# Side-chain substitutions in a minibinder against Trichinella pseudospiralis DnaJ

This site on the chaperone protein DnaJ of Trichinella pseudospiralis mixes aromatic and aliphatic side chains with lysines and carboxylates. A binder must cover the nonpolar surface without leaving polar groups stripped of water and unpaired. All structures here are computed, and every statement about binding is a prediction from a modeled interface, not a measurement.

Target sequence: MTALLSISRSYNNSTPETYYDVLGVSKDASMQEIKEAYFALSKKYHPDLNKIDQPSGIYFKRIAEAYSVLGKPESKNTYDFSLNQALPTVVSK

Starting binder sequence: QHESEEEEEEALIIKLIEEIMFLKEWIRKLKRRIKEVEERLERVEGDPEKQRKAEDLLELLQLMKSINEELLEDAIEELARRLAEREQQ

Predicted complex (target, then binder):
């Protein structure tokens, strides 16, 4: 599933990175799986918090932004709706 | 069968407690880091580039703290719910 999105061809010059990609989870991930991914990434980067102002700090920003949307049902549903409207995979030809 | 379901529920409760402990420690570190960056802002007065970077970092740290505080609140509520349900059985 994820591999097919990353292989999108000439119809999309590049597929934008989704918040699901940032957290490393499927678009079908449950709220629990999304939370667990956030925890795993937080634990991974937790010792590096003193380095947050270095180039590696961009991951903290991306992770925080992704979870601020995906971690709440209402914002996740809105995001999913806008994502589905932008993707041609479900549009009949 | 009953033992397997009780073991699964116990594991979920233990995992939730571990999450609460992690979140409390994470928030504490974020608060400490925020204080350090606030002090840095005082030292970089007169250097607009360093001041802007410190302000951006502070904003990020405050976002991360807010997220984890909400997660902590939710986790505490979920733990309370599960423990109350367990007592009824």

The 89-residue binder meets the target with helix 1 (Lys15 to Arg40) and helix 2 (Leu57 to Leu71). Each step modifies the template, the best design so far, and is compared with it. Target residues are marked as such; all others are the binder's.

## Step 1: F22L, R33M, M64L, L71K

Phe22 lies against target Phe39, Ser42 and Lys43, and Arg33 against target Leu49. Met64 covers target Ile52 and Phe60, and Leu71 target Lys35, Tyr38 and Tyr67. The variant ranks worse. Its pose changes, and none of the new residues holds a contact, perhaps because both helices lose their fit at once.

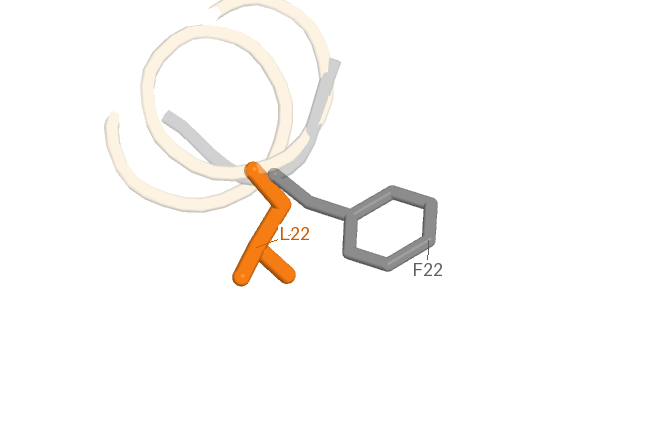
F22L, with the old binder laid onto the new pose; close-ups show old side chains in gray, new ones in orange and any target residues in blue. These views use one predicted model apiece and draw its polar contacts as dashes; the description keeps to bonds found in a majority of the models.

## Step 2: F22L, W26N, K29L, L60V

Phe22 changes alongside Trp26, which rests on target His46; Lys29, which grazes target His46 and Leu49; and Leu60, which meets target Ile52 and Lys61. Binding is predicted to be weaker. Leu29 reaches target His46, but Leu22 and Asn26 make only glancing contact, and Val60 loses target Ile52. Reduced packing is a plausible cause.

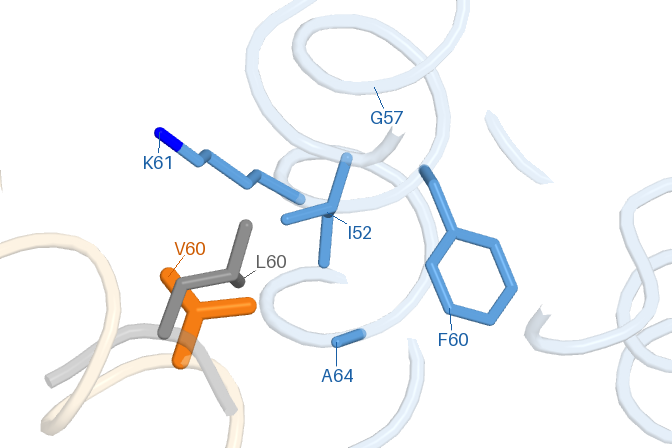
L60V with target Ile52, Phe60 and Lys61.

## Step 3: L16F, L23Q, R33A, L71F

Leu16 has no steady partner, Leu23 touches target Phe39, Arg33 target Leu49, and Leu71 target Lys35, Tyr38 and Tyr67. By the model, this design is less likely to bind. Phe16 stays unengaged, Ala33 keeps its partner, and Phe71 adds target Phe39. Polar Gln23 nearly leaves that ring, which may outweigh the gain.

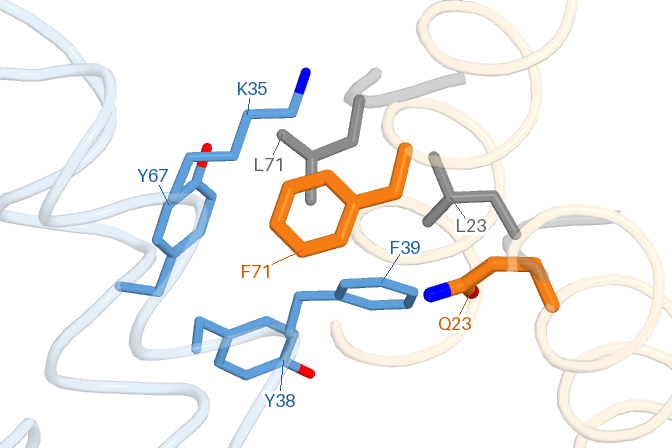
L71F and L23Q with target Lys35, Tyr38, Phe39 and Tyr67.

## Step 4: L16F, L57S, I67V, L71A

Besides Leu16 and Leu71, this step replaces Leu57, against target Asp53, and Ile67, against target Tyr38, Ala64 and Tyr67. It ranks worse. Phe16 and Ser57 only brush the target, Val67 trades target Ala64 for Ser68, and Ala71 touches just target Phe39, which Phe22 loses. The smaller helix 2 residues probably underfill the interface.

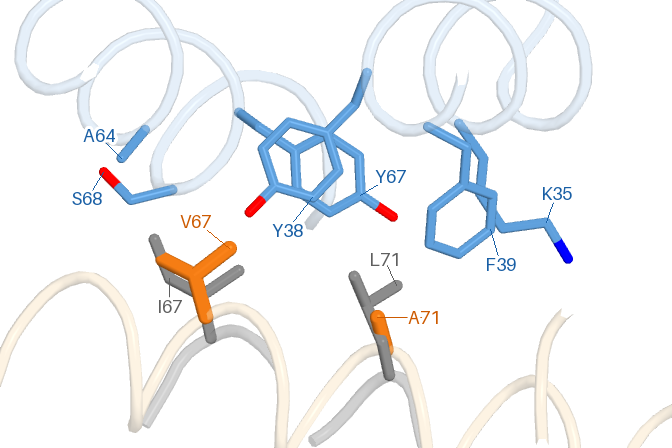
I67V and L71A with target Tyr38, Phe39, Ala64 and Tyr67.

## Step 5: E19N, L57K, L71E

Glu19 rests on target Phe39, Leu57 on target Asp53, and Leu71 on target Lys35 and both tyrosines. The variant is predicted to bind more weakly. Yet Asn19 hydrogen-bonds to target Lys43, while Lys57 and Glu71 form salt bridges with target Asp53 and Lys35, respectively. These pairs may not repay the cost of shedding water.

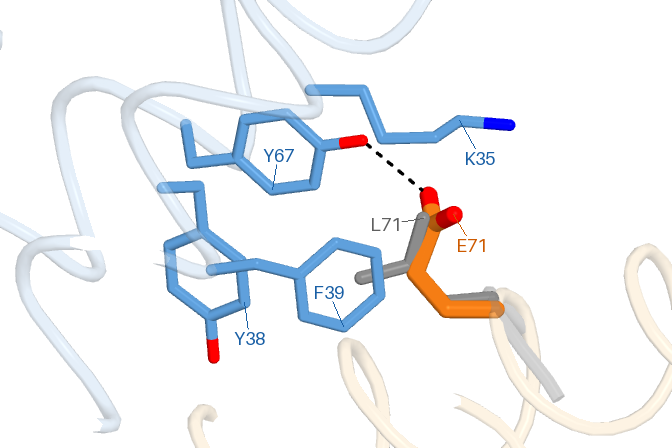
L71E with target Lys35, Tyr38, Phe39 and Tyr67.

## Step 6: L60M, I67P, L71I

Leu60 contacts target Ile52 and Lys61, while Ile67 and Leu71 share target Tyr38 and Tyr67. The result ranks far worse. Ile71 retains both tyrosines, but Pro67 scarcely reaches the target and Met60 keeps only target Lys61. Proline lacks a backbone amide hydrogen and likely distorts helix 2.

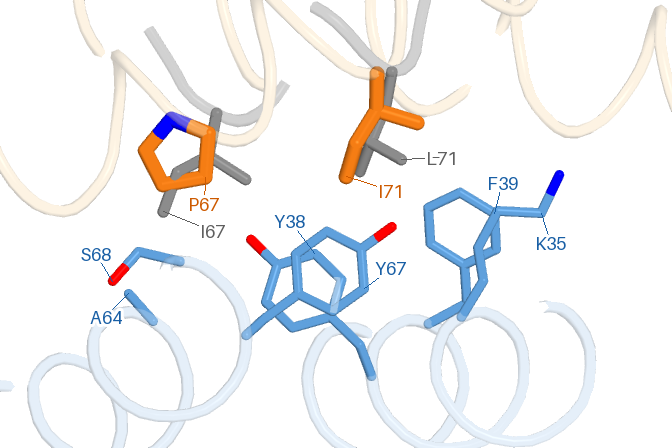
L71I and I67P with target Tyr38, Ala64 and Tyr67.

## Step 7: L16E, L60P, L63W

Leu16 is unengaged, Leu60 meets target Ile52 and Lys61, and Leu63 covers target Ala64. Predicted binding is much weaker. Glu16 finds no partner and Trp63 adds target Glu65, while positions 57, 60, 67 and 71 all lose contacts. Such scattered losses suggest that proline again disturbs helix 2.

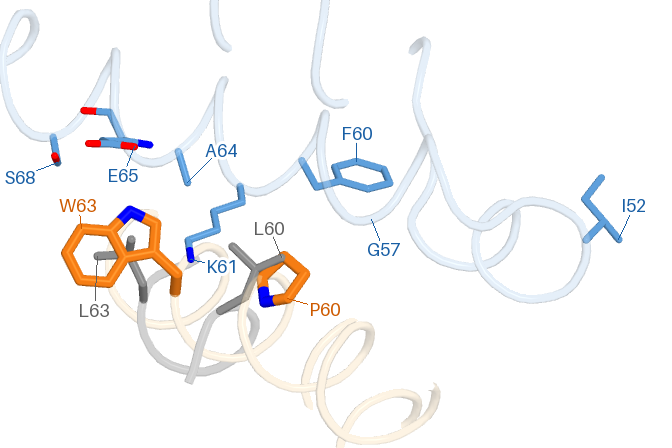
L63W and L60P with target Ile52, Lys61, Ala64 and Glu65.

## Step 8: E19I, E25D, N68I

Glu19 touches target Phe39, Glu25 has no lasting contact, and Asn68 hydrogen-bonds to target Tyr38. The model finds this variant far less likely to bind and cannot place it reliably. Isoleucine cannot supply that hydrogen bond, but without a pose the cause remains open.

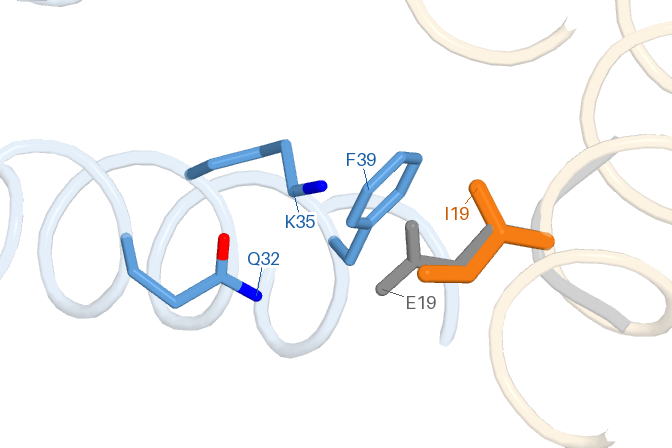
E19I laid onto the earlier design's pose, with target Gln32, Lys35 and Phe39.

## Step 9: L23M, W26F, R33L, I67T

Leu23, Trp26 and Arg33 contact target Phe39, His46 and Leu49, respectively, and Ile67 spans target Tyr38, Ala64 and Tyr67. This combination ranks worse. The helix 1 replacements keep their partners and Phe26 adds target Leu49, while Thr67 loses target Ala64. These modest changes do not clearly explain the result.

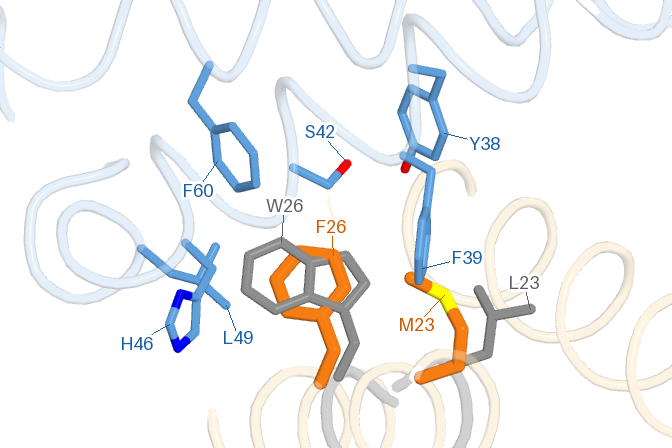
W26F and L23M with target Phe39, His46 and Leu49.

## Step 10: K15P, L61W, L63Y, L71S

Lys15 forms a salt bridge with target Glu36. Leu61 touches target Ile52, Leu63 target Ala64, and Leu71 target Lys35 and the tyrosines. Far weaker binding is predicted, and no dependable pose emerges. A proline in helix 1, added bulk and lost nonpolar surface could each contribute.

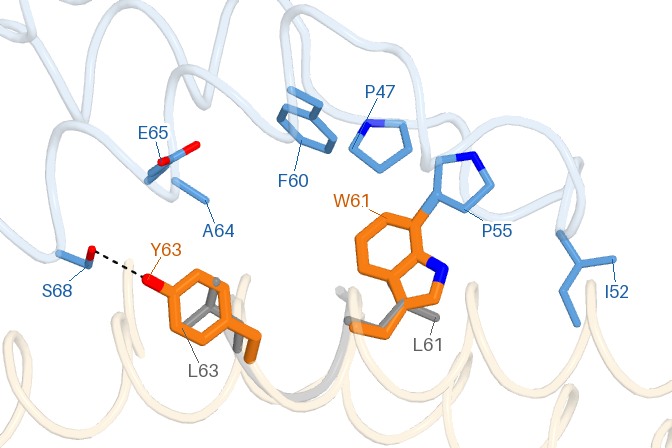
L63Y and L61W with target Ile52, Phe60 and Ala64.

## Step 11: F22W, L23F, L30W, M64R

Phe22 and Leu23 share target Phe39, Leu30 meets target Leu49, and Met64 covers target Ile52 and Phe60. The design ranks far worse, and its placement is uncertain. Arg64 would bring charge into a nonpolar patch, although crowding by the larger rings is also possible.

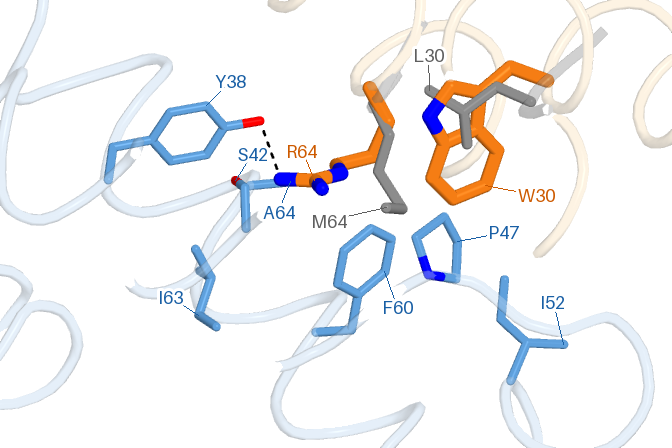
M64R and L30W with target Pro47, Ile52 and Phe60.

## Step 12: E19M, F22W, I67N

The template is still the starting design, with Glu19 and Phe22 on target Phe39 and Ile67 on target Tyr38, Ala64 and Tyr67. The variant is predicted to bind more tightly, and all three substitutions are carried forward.

Met19 and Trp22 both contact target Phe39, and Trp22 also meets target Lys43. Asn67 lies against target Tyr38, Tyr67 and Ser68 and hydrogen-bonds to the backbone of target Ala64. On helix 2, Asp74 gains a salt bridge with target Lys35, while Leu71 loses target Tyr67. Better nonpolar cover and a well-placed amide may both help, but neither is tested alone.

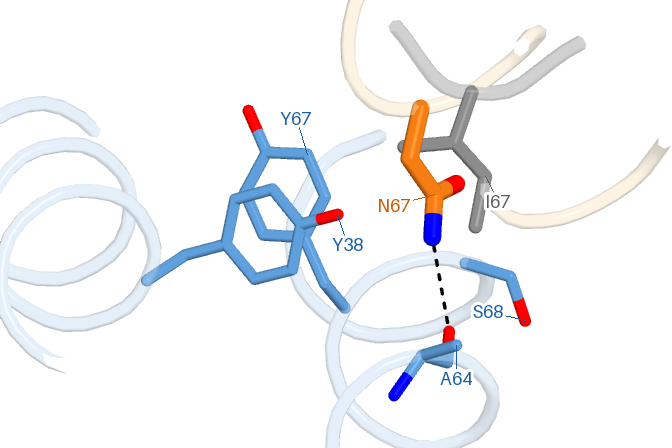
I67N with target Tyr38, Ala64, Tyr67 and Ser68.

## Step 13: M19L, L23K, D74A

Met19 and Leu23 share target Phe39, and Asp74 pairs with target Lys35. By the model, binding becomes far less likely, with no trustworthy pose. Placing a charge beside the aromatic ring while deleting a salt bridge may account for this.

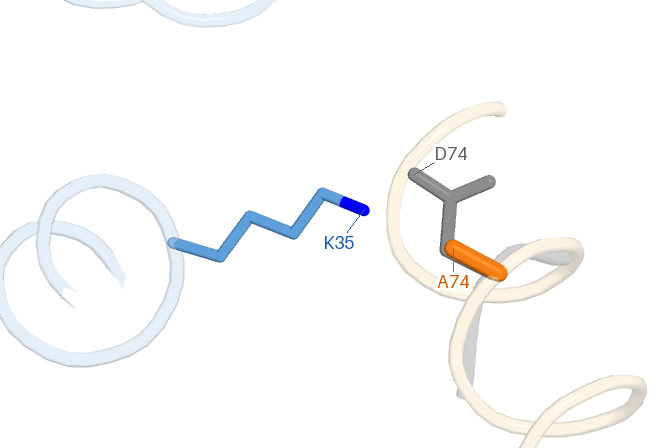
D74A laid onto the earlier design's pose, with target Lys35.

## Step 14: K29D, L30N, L60Y, L71F

Lys29 grazes target His46 and Leu49, Leu30 touches target Leu49, Leu60 target Lys61, and Leu71 target Lys35, Tyr38 and Phe39. The ranking is about the same, so the template stays. Asn30 loses contact, but Asp29 reaches target His46, Tyr60 keeps its partner, Phe71 adds target Tyr67, and Glu18 pairs with target Lys43. Gains and losses may cancel.

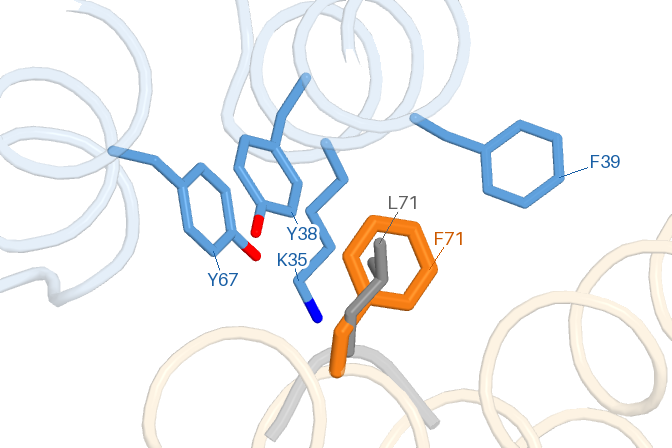
L71F with target Lys35, Tyr38, Phe39 and Tyr67.

## Step 15: K29Y, R33E, L63Q, D74E

Lys29 skims the target, Arg33 hydrogen-bonds to the backbone of target Leu49, Leu63 spans target Ala64, Glu65 and Ser68, and Asp74 pairs with target Lys35. This variant ranks far worse. Tyr29 reaches target Pro47 and Glu74 keeps the salt bridge. However, Glu33 lacks the hydrogen bond and Gln63 retains only target Ala64, and either loss may matter.

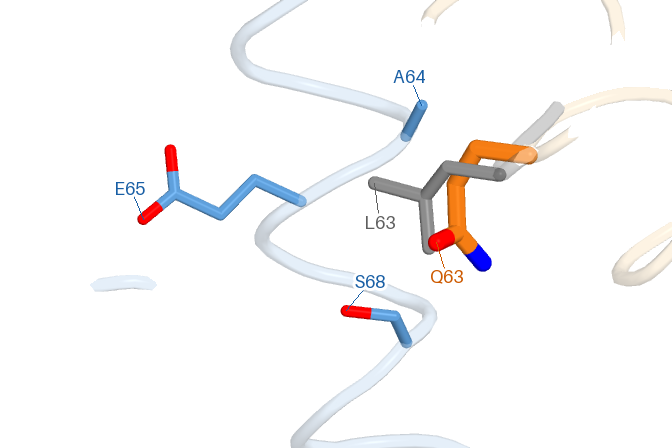
L63Q with target Ala64, Glu65 and Ser68.

## Step 16: W26S, R40E, E45K, L57T

Trp26 now rests on target Pro47 and Leu49. Leu57 contacts target Asp53, which Arg40 only brushes, and Glu45, in the binder's loop, has no partner. The design ranks better and becomes the template.

Ser26, Glu40 and Lys45 make no steady contact. Thr57, Leu60 and Leu61 gather on target Ile52 and Met64 gains target Pro47, although Asn68 and Leu71 lose target Tyr38. Removing bulk may let helix 2 settle against the target loop, but no single substitution can be credited.

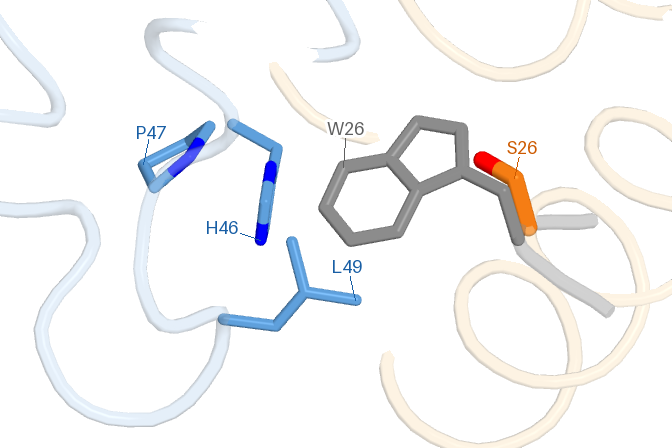
W26S with target His46, Pro47 and Leu49.

## Step 17: I17R, Q51H, N67K, E70D

Ile17 (helix 1) and Gln51 (helix 2) are unengaged. Asn67 now hydrogen-bonds to target Tyr38 as well as Ala64, and Glu70 pairs with target Lys72. The variant is predicted to bind much more weakly. Lys67 bonds to target Ser68 instead, and the other new residues hold no contact. The lost amide bonds and the shorter reach of Asp70 are likely causes.

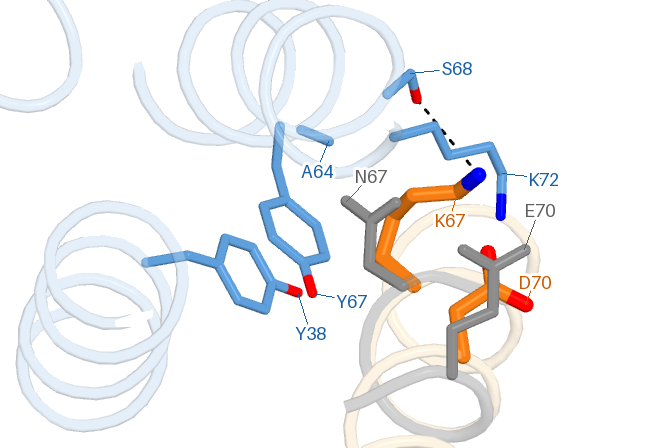
N67K and E70D with target Tyr38, Ala64, Ser68 and Lys72.

## Step 18: E3L, L12E, P48S

Glu3 and Leu12 (helix 1) and Pro48 (helix 2) have no steady target partners. Predicted binding is essentially unchanged, and the template is retained. Glu12 approaches the like charge of target Glu36, and Leu71 regains target Tyr38. The substituted positions are probably too peripheral to matter much.

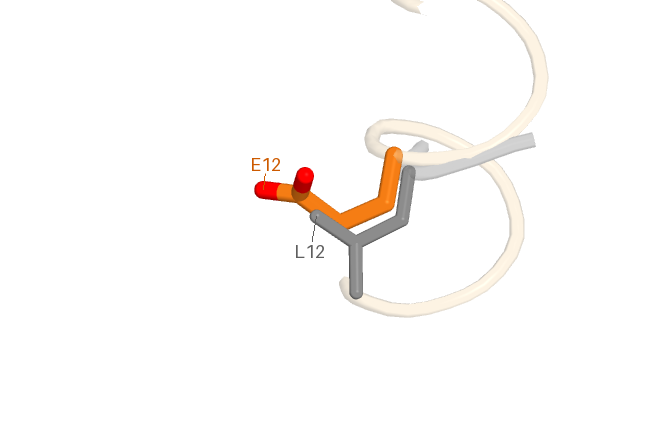
L12E, with no target residue near enough to draw.

## Step 19: L30K, R33K, N67D, L71E

Leu30 and Arg33 hold target Leu49, Asn67 bonds to target Tyr38 and Ala64, and Leu71 touches target Lys35 and Phe39. The design ranks far worse and cannot be placed with confidence. Charged aspartate cannot donate a hydrogen bond as asparagine does, and carboxylates may be costly to bury among the target's rings.

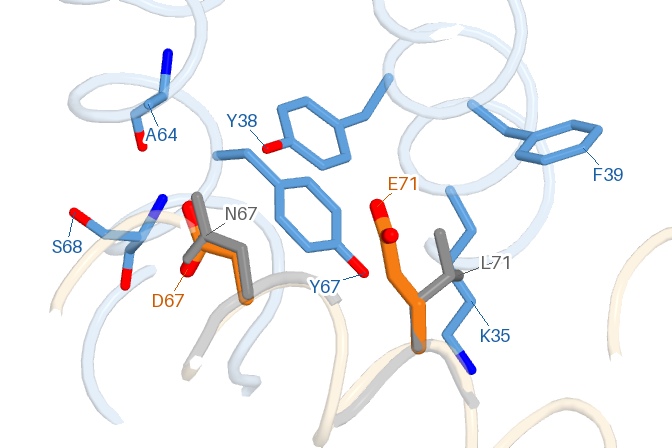
N67D and L71E laid onto the earlier design's pose, with target Lys35, Tyr38, Phe39 and Ala64.

## The design with E19M, F22W, W26S, R40E, E45K, L57T and I67N

The best design combines steps 12 and 16. It ranks far better than the start, and its predicted interface is confident.

Final sequence: QHESEEEEEEALIIKLIEMIMWLKESIRKLKRRIKEVEEELERVKGDPEKQRKAEDTLELLQLMKSNNEELLEDAIEELARRLAEREQQ

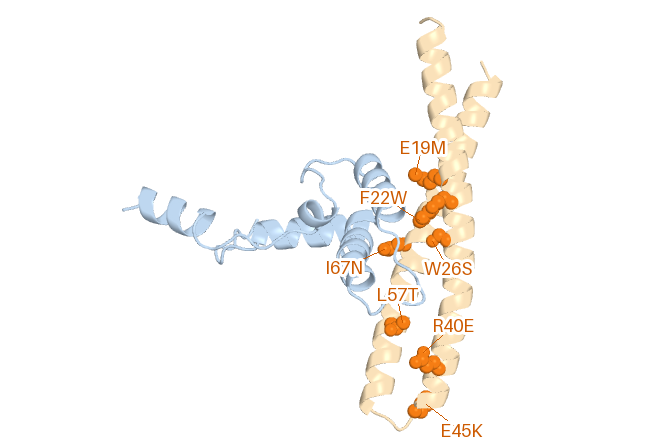
The final complex, with the target pale blue, the binder pale orange and side chains that differ from the start as orange spheres.

The predictions favor nonpolar cover over two patches. Met19, Trp22, Leu23 and Leu71 surround target Phe39, while Thr57, Leu60, Leu61 and Met64 surround target Ile52, with Met64 also reaching target Pro47 and Phe60. Leu63 covers target Ala64, and position 26 need not be large.

The favored polar groups have specific partners: a neutral amide at 67 for target Tyr38 and the Ala64 backbone, arginine at 33 for the backbone of target Leu49, and Glu70 and Asp74 for target Lys72 and Lys35, respectively.

The predictions disfavor prolines introduced into the helices, polar residues at 23 or 71, and charge at 64 or 67. Because the substitutions always come in groups, each of these preferences remains an inference.